# A nanobody against a bacterial DNA primase

The binder covers a patch of short strands and loops, studded with aromatic side chains, on a DNA primase from Eubacteriales.

Target sequence: MNLFQNVKYGVNCREAAERYGVSINRQGKALCPFHNDRHPSLYVADDHFYCFACGAHGDVIDFAANFFDLPLYEAAQRLAADFGVDAKPAADKGSS

Starting nanobody: EVQLVESGGGLVQAGGSLRLSCVASGIIDDDDALAWYRQPPGNERDWVATIVEDETYYADSVKGRFTVSRDNAKNTLYLQMNSLEPEDTATYYCWDAEGRIWGQGTLVTVSS

Modelled complex:
């Protein structure tokens, strides 16, 4: 498996959101960090998120990319480092 | 396995109305968020509206003009578009948050 698959399947989206300071209530909702919202509108599940009020959505890598304003590859690297997931590329081609 | 099929698009004059439908081929739970997005020609896909349970949410550009609703008996999501403007011209897509799937899109063209 490559970096993206290792992170997508190895990092819980809810746990990542909480680690980065997003408070998720018992219904799985939170204040959305991606737009200015005074009411919980972000739904965060184990493997994805969706904001009902601004349409932001995706898997845990999309979450980190939006949260830190990073390209997807760098967001995946950040998650792998933070959660101790294998960040090595699956390919042996030696290209960067 | 769930598929989404949009319909109801077409050519309409500015100020007119149009209702889009999105039929799901599987069961849609009330807690599954369903949304409409649109992609204007040559632009990125923009969020339009969401319905989840009994709550609805709208982009500022469509508030007061568009209404999202669903009919669970028919597994169908609707978008009622009123007071249409040329800027509403786009391909409209429905989206299922839990399945993370898109429909194929239906084109809406609003002429001035």
């Amino acid at each position: 498996m490559n970096l993206f698959q290792n992170v997508k399947y190895g990092v819980n989206c809810r746990e990542a959101a909480e680690r980065y300071g997003v408070s998720i209530n018992r219904q799985g909702k939170a204040l959305c960090p991606f737009h200015n919202d005074r009411h919980p509108s972000l739904y965060v599940a184990d493997d994805h998120f969706y904001c009902f009020a601004c349409g932001a959505h995706g898997d845990v890598i999309d979450f980190a990319a939006n949260f830190f304003d990073l390209p997807l590859y760098e967001a995946a690297q950040r998650l792998a480092a933070d959660f101790g997931v294998d960040a090595k590329p699956a390919a042996d081609k030696g290209s960067s | 396995e769930v598929q989404l099929v949009e319909s109801g698009g077409g050519l309409v004059q500015a100020g007119g109305s149009l209702r889009l439908s999105c039929v799901a081929s599987g069961i849609i739970d009330d807690d599954d968020a369903l949304a409409w997005y649109r992609q204007p020609p040559g632009n990125e896909r923009d969020w339009v509206a969401t319905i989840v349970e009994d709550e609805t949410y709208y982009a500022d550009s469509v508030k007061g003009r568009f209404t999202v609703s669903r009919d669970n008996a028919k597994n169908t999501l609707y978008l009622q578009m009123n007071s249409l403007e040329p800027e509403d011209t786009a391909t409209y897509y429905c989206w299922d948050a839990e399945g993370r799937i898109w429909g194929q899109g239906t084109l809406v063209t609003v002429s001035s």

Nothing here is measured: structures and effects on binding alike are a model's predictions. Each mutant is built on, and compared with, the best design so far, called the incumbent. Numbering runs sequentially along each chain, without an antibody scheme. Residues belong to the binder unless marked as the target's.

## The face over target Tyr50 and Phe52

Q: Does the mutant with leucine in place of Ala33, in CDR1, gain or lose predicted affinity?

A: It loses affinity. Ala33 rests against target Tyr50 and Phe52, whereas the leucine mutant cannot be placed reliably. The branched side chain may crowd those rings.

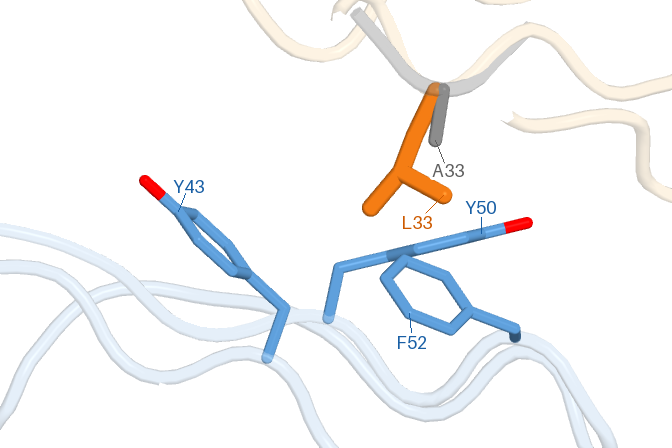
Leucine in place of Ala33, overlaid near target Tyr50 and Phe52, with the old side chain gray, the new orange and target residues blue. Each close-up shows one of several predicted models, with close polar atoms joined by dashes; the description keeps to bonds found in a majority of the models.

Q: Does tyrosine in place of Val52, in CDR2, outperform the incumbent in predicted binding?

A: It does, and becomes the incumbent. Valine touches only target Phe52. Tyrosine keeps that contact and also leans on and hydrogen-bonds to target Lys29, while Ala33 loses touch with target Phe52. The ring's longer reach probably helps.

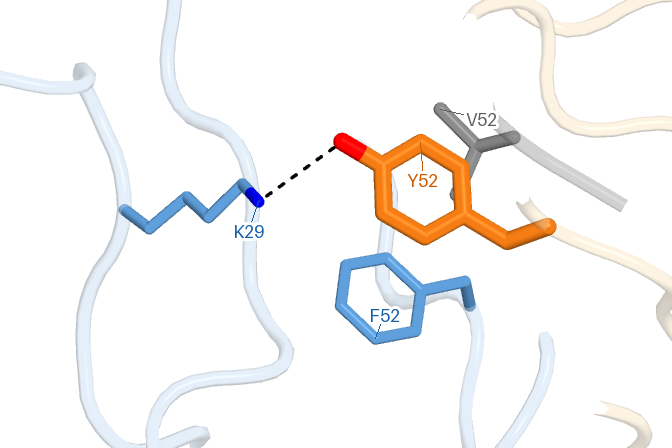
Tyrosine in place of Val52, with target Lys29 and Phe52.

Q: Would one expect weaker binding with leucine in place of Tyr57 (CDR2) and histidine in place of Arg100 (CDR3)?

A: Yes, much weaker binding is expected. Tyr57 covers target Phe52 and Ala53, and Arg100 touches target His48 and forms a salt bridge with target Asp47. The mutant has no dependable pose, and losing either the ring or the charge could explain it.

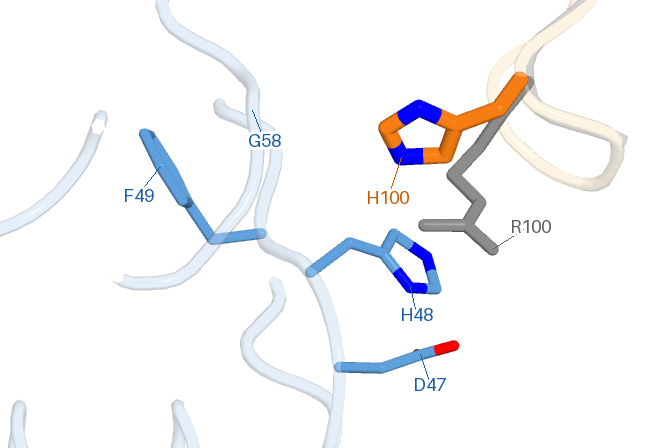
Histidine in place of Arg100, overlaid near target Asp47 and His48.

Q: Are asparagine in place of Ala33, histidine in place of Tyr52 and isoleucine in place of Tyr57 tolerated together?

A: No, predicted affinity falls sharply. The original residues meet target Tyr50, Lys29, Phe52 and Ala53, but the mutant's placement is uncertain. No single substitution can be blamed.

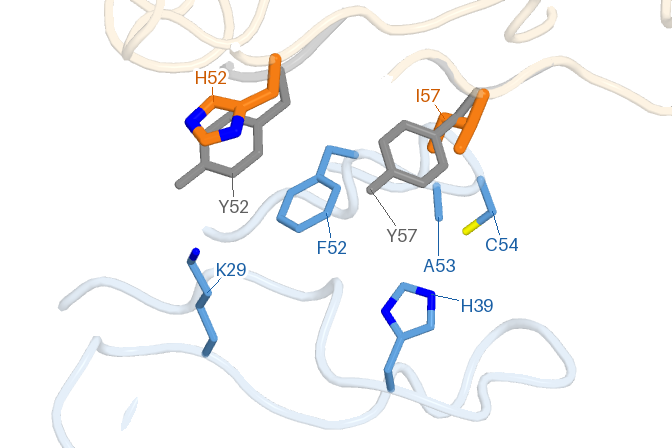
Isoleucine in place of Tyr57 and histidine in place of Tyr52, overlaid near target Lys29, Phe52 and Ala53.

Q: With asparagine in place of both Tyr52 and Tyr57, is the target bound more or less avidly?

A: Far less avidly, the model suggests. Both tyrosines lie against target Phe52, and without them no convincing complex emerges. Short polar amides are probably poor cover for that hydrophobic ring.

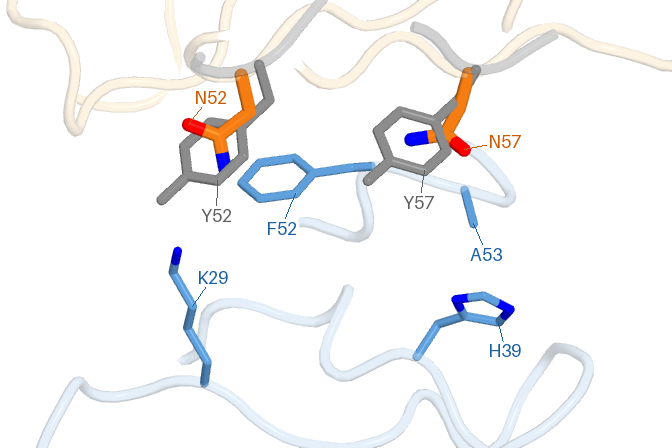
Asparagine in place of Tyr52 and Tyr57, with target Lys29, Phe52 and Ala53.

Q: Does tryptophan in place of Ala33 improve or worsen predicted binding?

A: It worsens it greatly. Alanine fits against target Tyr50, while tryptophan leaves the pose unresolved. Together with the leucine result, this suggests little spare room here.

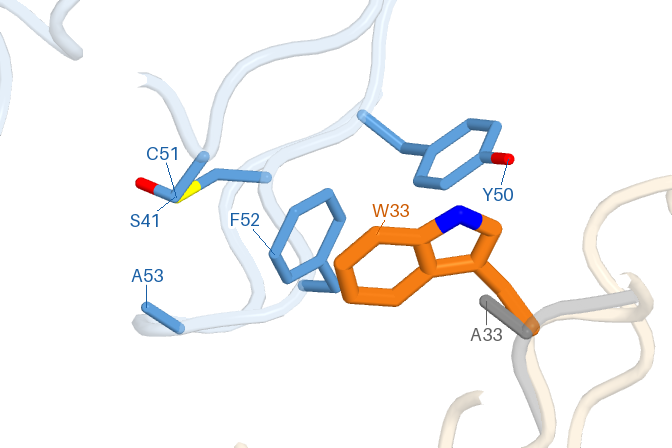
Tryptophan in place of Ala33, overlaid near target Tyr50 and Phe52.

## CDR3 and its neighbors

Q: Does serine in place of Trp95, in CDR3, gain or lose predicted affinity?

A: It loses a great deal. The indole spans target Tyr50 and His57, and the serine mutant finds no trustworthy fit. So small a side chain probably leaves a gap.

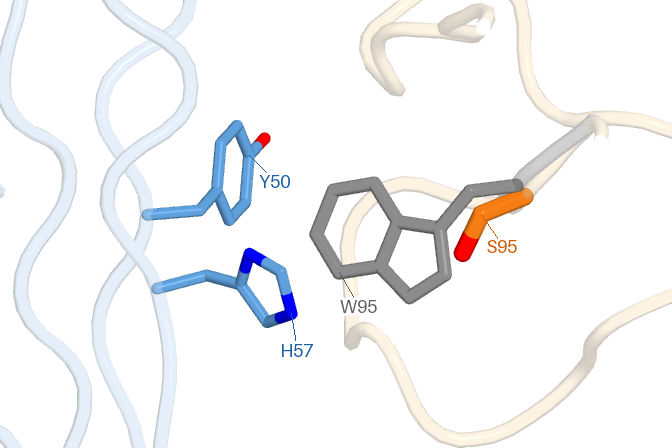
Serine in place of Trp95, overlaid near target Tyr50 and His57.

Q: Does a mutant with serine in place of Asp30 (CDR1), serine in place of Thr50 (CDR2) and tyrosine in place of Ala97 (CDR3) outperform the incumbent?

A: Yes, by a wide predicted margin, and all three substitutions carry forward. Ala97 touches only target Tyr50, whereas tyrosine also reaches target Phe52 and Gly55. Ser50 keeps threonine's contact with target Phe52 and the hydrogen bond to its backbone. Position 30 makes no lasting contact either way.

Nearby, Glu98 now touches and hydrogen-bonds to target Tyr50, while Trp95 leaves that ring and Tyr52 stops leaning on target Lys29. The added aromatic surface is a plausible cause, but this mutant does not isolate it.

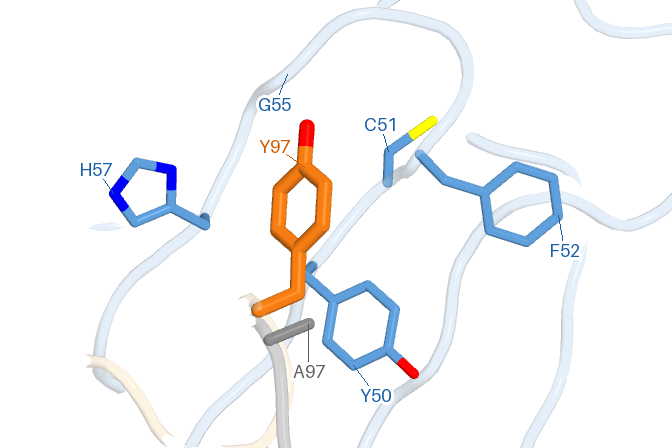
Tyrosine in place of Ala97, with target Tyr50, Phe52 and Gly55.

Q: Would one expect weaker binding with asparagine in place of Ser50, glutamine in place of Tyr97 and tyrosine in place of Arg100?

A: Yes, far weaker binding is expected. The substitutions alter the backbone bond's partner, the newly added ring and the residue beside target His48. The model cannot settle on a pose, and any of them may be responsible.

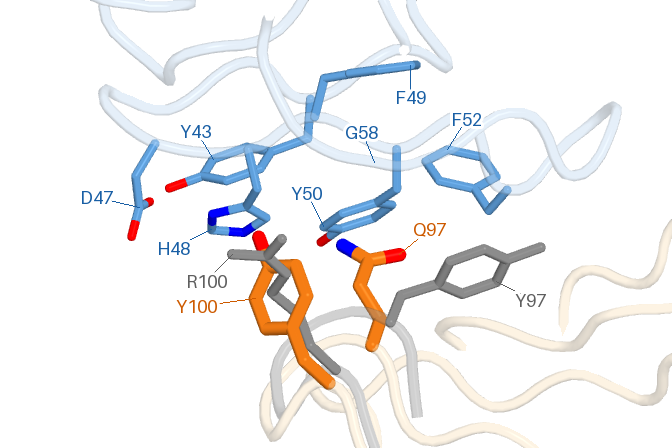
Glutamine in place of Tyr97 and tyrosine in place of Arg100, overlaid near target His48, Tyr50 and Phe52.

## The CDR1 loop

Q: Are glutamate in place of Ile28 and threonine in place of Asp31 tolerated together?

A: Yes, predicted affinity even improves, and this mutant becomes the incumbent. Neither position touches the target consistently, before or after, so contacts do not explain the gain.

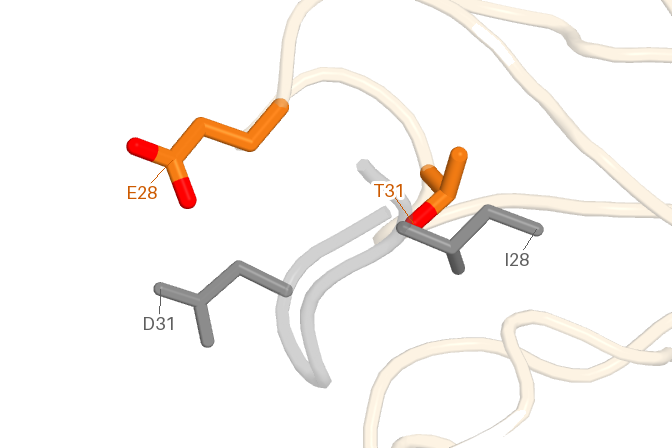
Glutamate in place of Ile28 and threonine in place of Asp31, overlaid, with no target residue close enough to draw.

## Around target His57 and Phe52

Q: With glutamine in place of Trp95, is the target bound more or less avidly?

A: Much less avidly, by prediction. Tryptophan lies against target His57, which glutamine only grazes, and Tyr97 loses contact with target Gly55. As with serine, a smaller polar group seems unable to replace the broad indole.

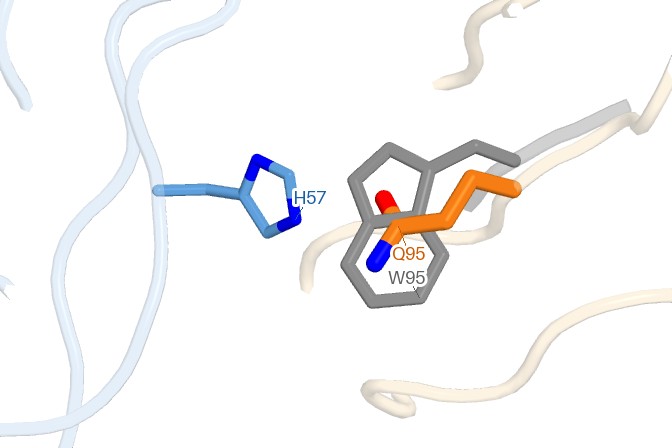
Glutamine in place of Trp95, with target His57.

Q: Do threonine in place of Ser50 and glycine in place of Tyr97 improve or worsen predicted binding?

A: They worsen it greatly. Tyr97 covers target Tyr50, Phe52, Gly55 and, in this incumbent, His57. Glycine offers only a backbone hydrogen bond to target His48. Thr50 still touches target Phe52 but lacks the hydrogen bond. Glu98 parts from target Tyr50, and framework Tyr37 no longer presses on target Gly55.

Trp95 regains target Tyr50 and Arg100 regains its salt bridge to target Asp47, yet these do not compensate. Since threonine makes the backbone bond in earlier designs, the missing ring is the likelier cause, though it is not isolated.

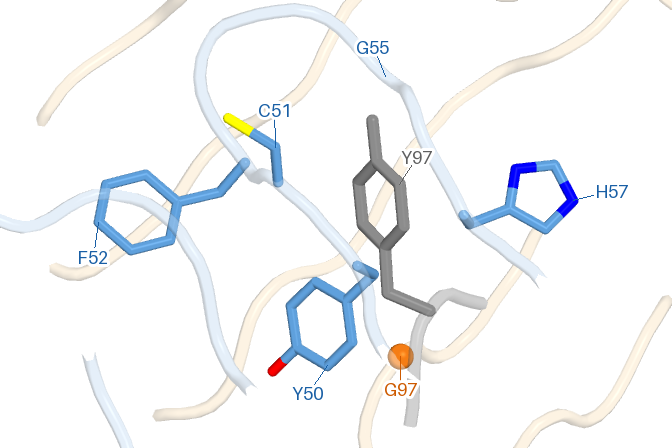
Glycine in place of Tyr97, with target Tyr50, Phe52, Gly55 and His57.

Q: Does phenylalanine in place of Tyr57 gain or lose predicted affinity?

A: Neither, and the incumbent keeps its tyrosine. Both rings sit against target Phe52 and Ala53, so the hydroxyl appears dispensable.

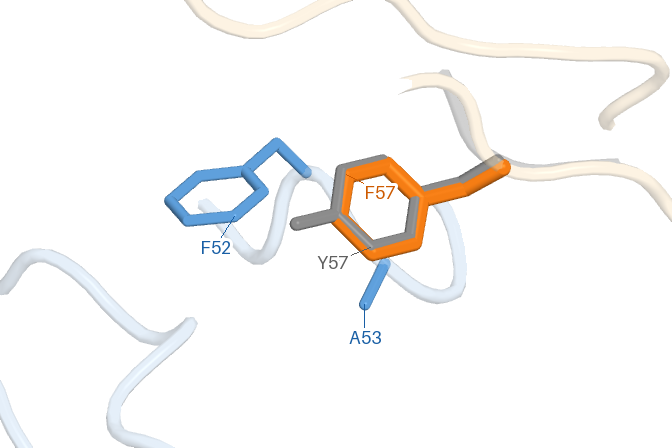
Phenylalanine in place of Tyr57, with target Phe52 and Ala53.

## Beside target Tyr50 and His48

Q: Does a mutant with methionine in place of Ala33, leucine in place of Tyr97 and methionine in place of Arg100 outperform the incumbent?

A: No, it is predicted to underperform badly. Ala33 and Tyr97 both meet target Tyr50, and Arg100 meets target His48. Their greasy replacements yield no reliable complex. Crowding at 33 or the lost ring at 97 would fit earlier results, but the effects are inseparable.

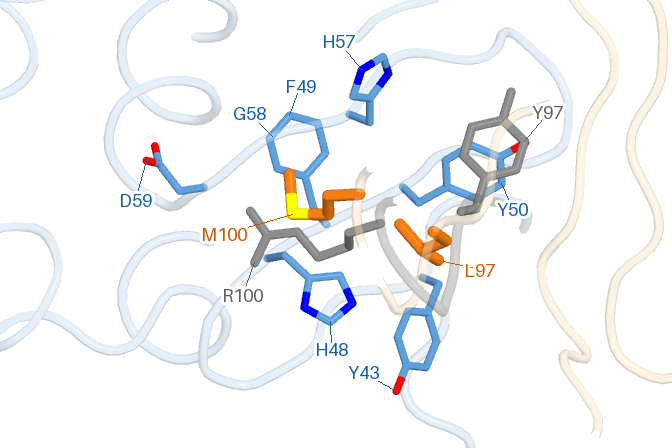
Leucine in place of Tyr97 and methionine in place of Arg100, with target His48, Tyr50 and His57.

Q: Would one expect weaker binding with alanine in place of Ser50 and leucine in place of Glu98?

A: Yes, markedly weaker binding is expected. Ser50 hydrogen-bonds to target Phe52's backbone and Glu98 to target Tyr50. Neither new side chain can form such bonds, which may be why the pose becomes doubtful.

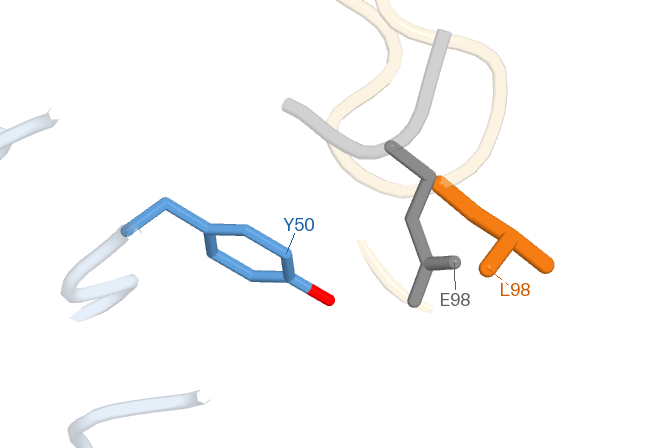
Leucine in place of Glu98, with target Tyr50.

Q: Are aspartate in place of Tyr52, lysine in place of Tyr97 and aspartate in place of Glu98 tolerated together?

A: No, much predicted affinity is lost, and no credible fit remains. Charges replace the rings against target Phe52, and the acid that bonds to target Tyr50 is shortened. Burying charge may be costly, as may losing reach.

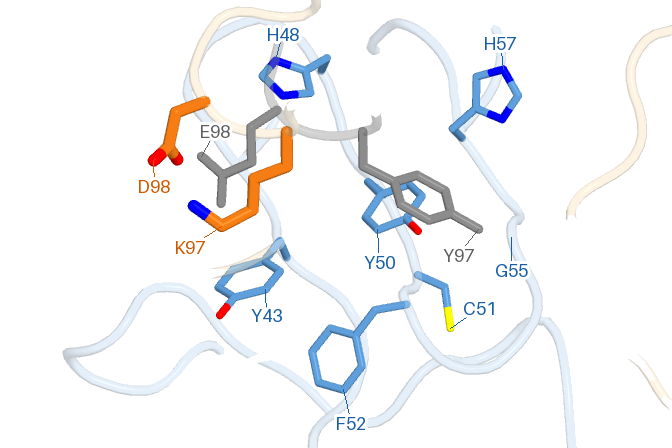
Lysine in place of Tyr97 and aspartate in place of Glu98, with target Tyr50, Phe52 and His57.

Q: With serine in place of Trp95, phenylalanine in place of Glu98 and tyrosine in place of Arg100, is the target bound more or less avidly?

A: Far less avidly, the model indicates. The original residues meet target His57, Tyr50 and His48 respectively, while the mutant cannot be positioned with confidence. Serine at 95 is damaging alone in an earlier design, so little follows about the new rings.

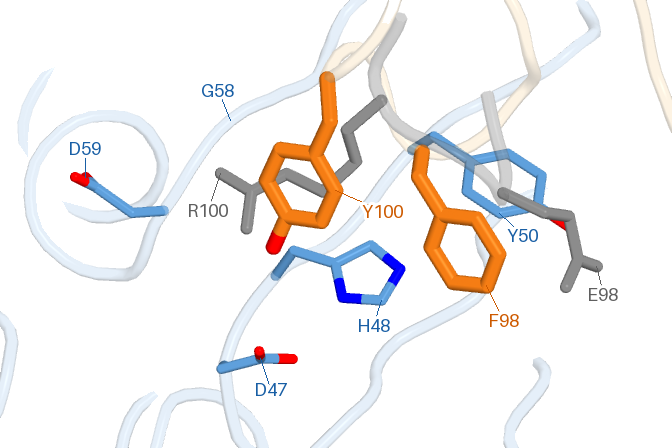
Phenylalanine in place of Glu98 and tyrosine in place of Arg100, overlaid near target His48 and Tyr50.

## The whole interface

The best design carries Glu28, Ser30, Thr31, Ser50, Tyr52 and Tyr97. It is predicted to bind far better than the starting nanobody, with a confidently modelled interface.

Final sequence: EVQLVESGGGLVQAGGSLRLSCVASGIEDSTDALAWYRQPPGNERDWVASIYEDETYYADSVKGRFTVSRDNAKNTLYLQMNSLEPEDTATYYCWDYEGRIWGQGTLVTVSS

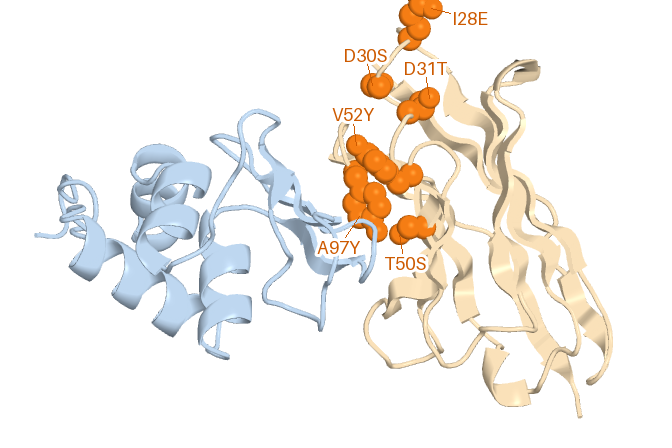
The final complex, with the target pale blue, the binder pale orange and the changed side chains as orange spheres.

The predictions favor aromatic cover for this target: Tyr52 and either tyrosine or phenylalanine at 57 against target Phe52, Trp95 against target His57, and Tyr97 across target Tyr50, Phe52, Gly55 and His57. Position 33 does best staying small.

The favored design also has Ser50 hydrogen-bonding to target Phe52's backbone, Glu98 bonding to target Tyr50 and Arg100 beside target His48, though none is tested alone. The framework contributes through positions never varied: Tyr37 bonds to target Gly55 and His57, Trp47 covers target Ala53 to Gly55, and Trp102 touches target His57.

The predictions argue against bulk at 33 and small or polar replacements for Trp95. Less directly, from combined substitutions, they also disfavor giving up the rings at 52, 57 and 97 or the hydrogen-bonding side chains at 50 and 98.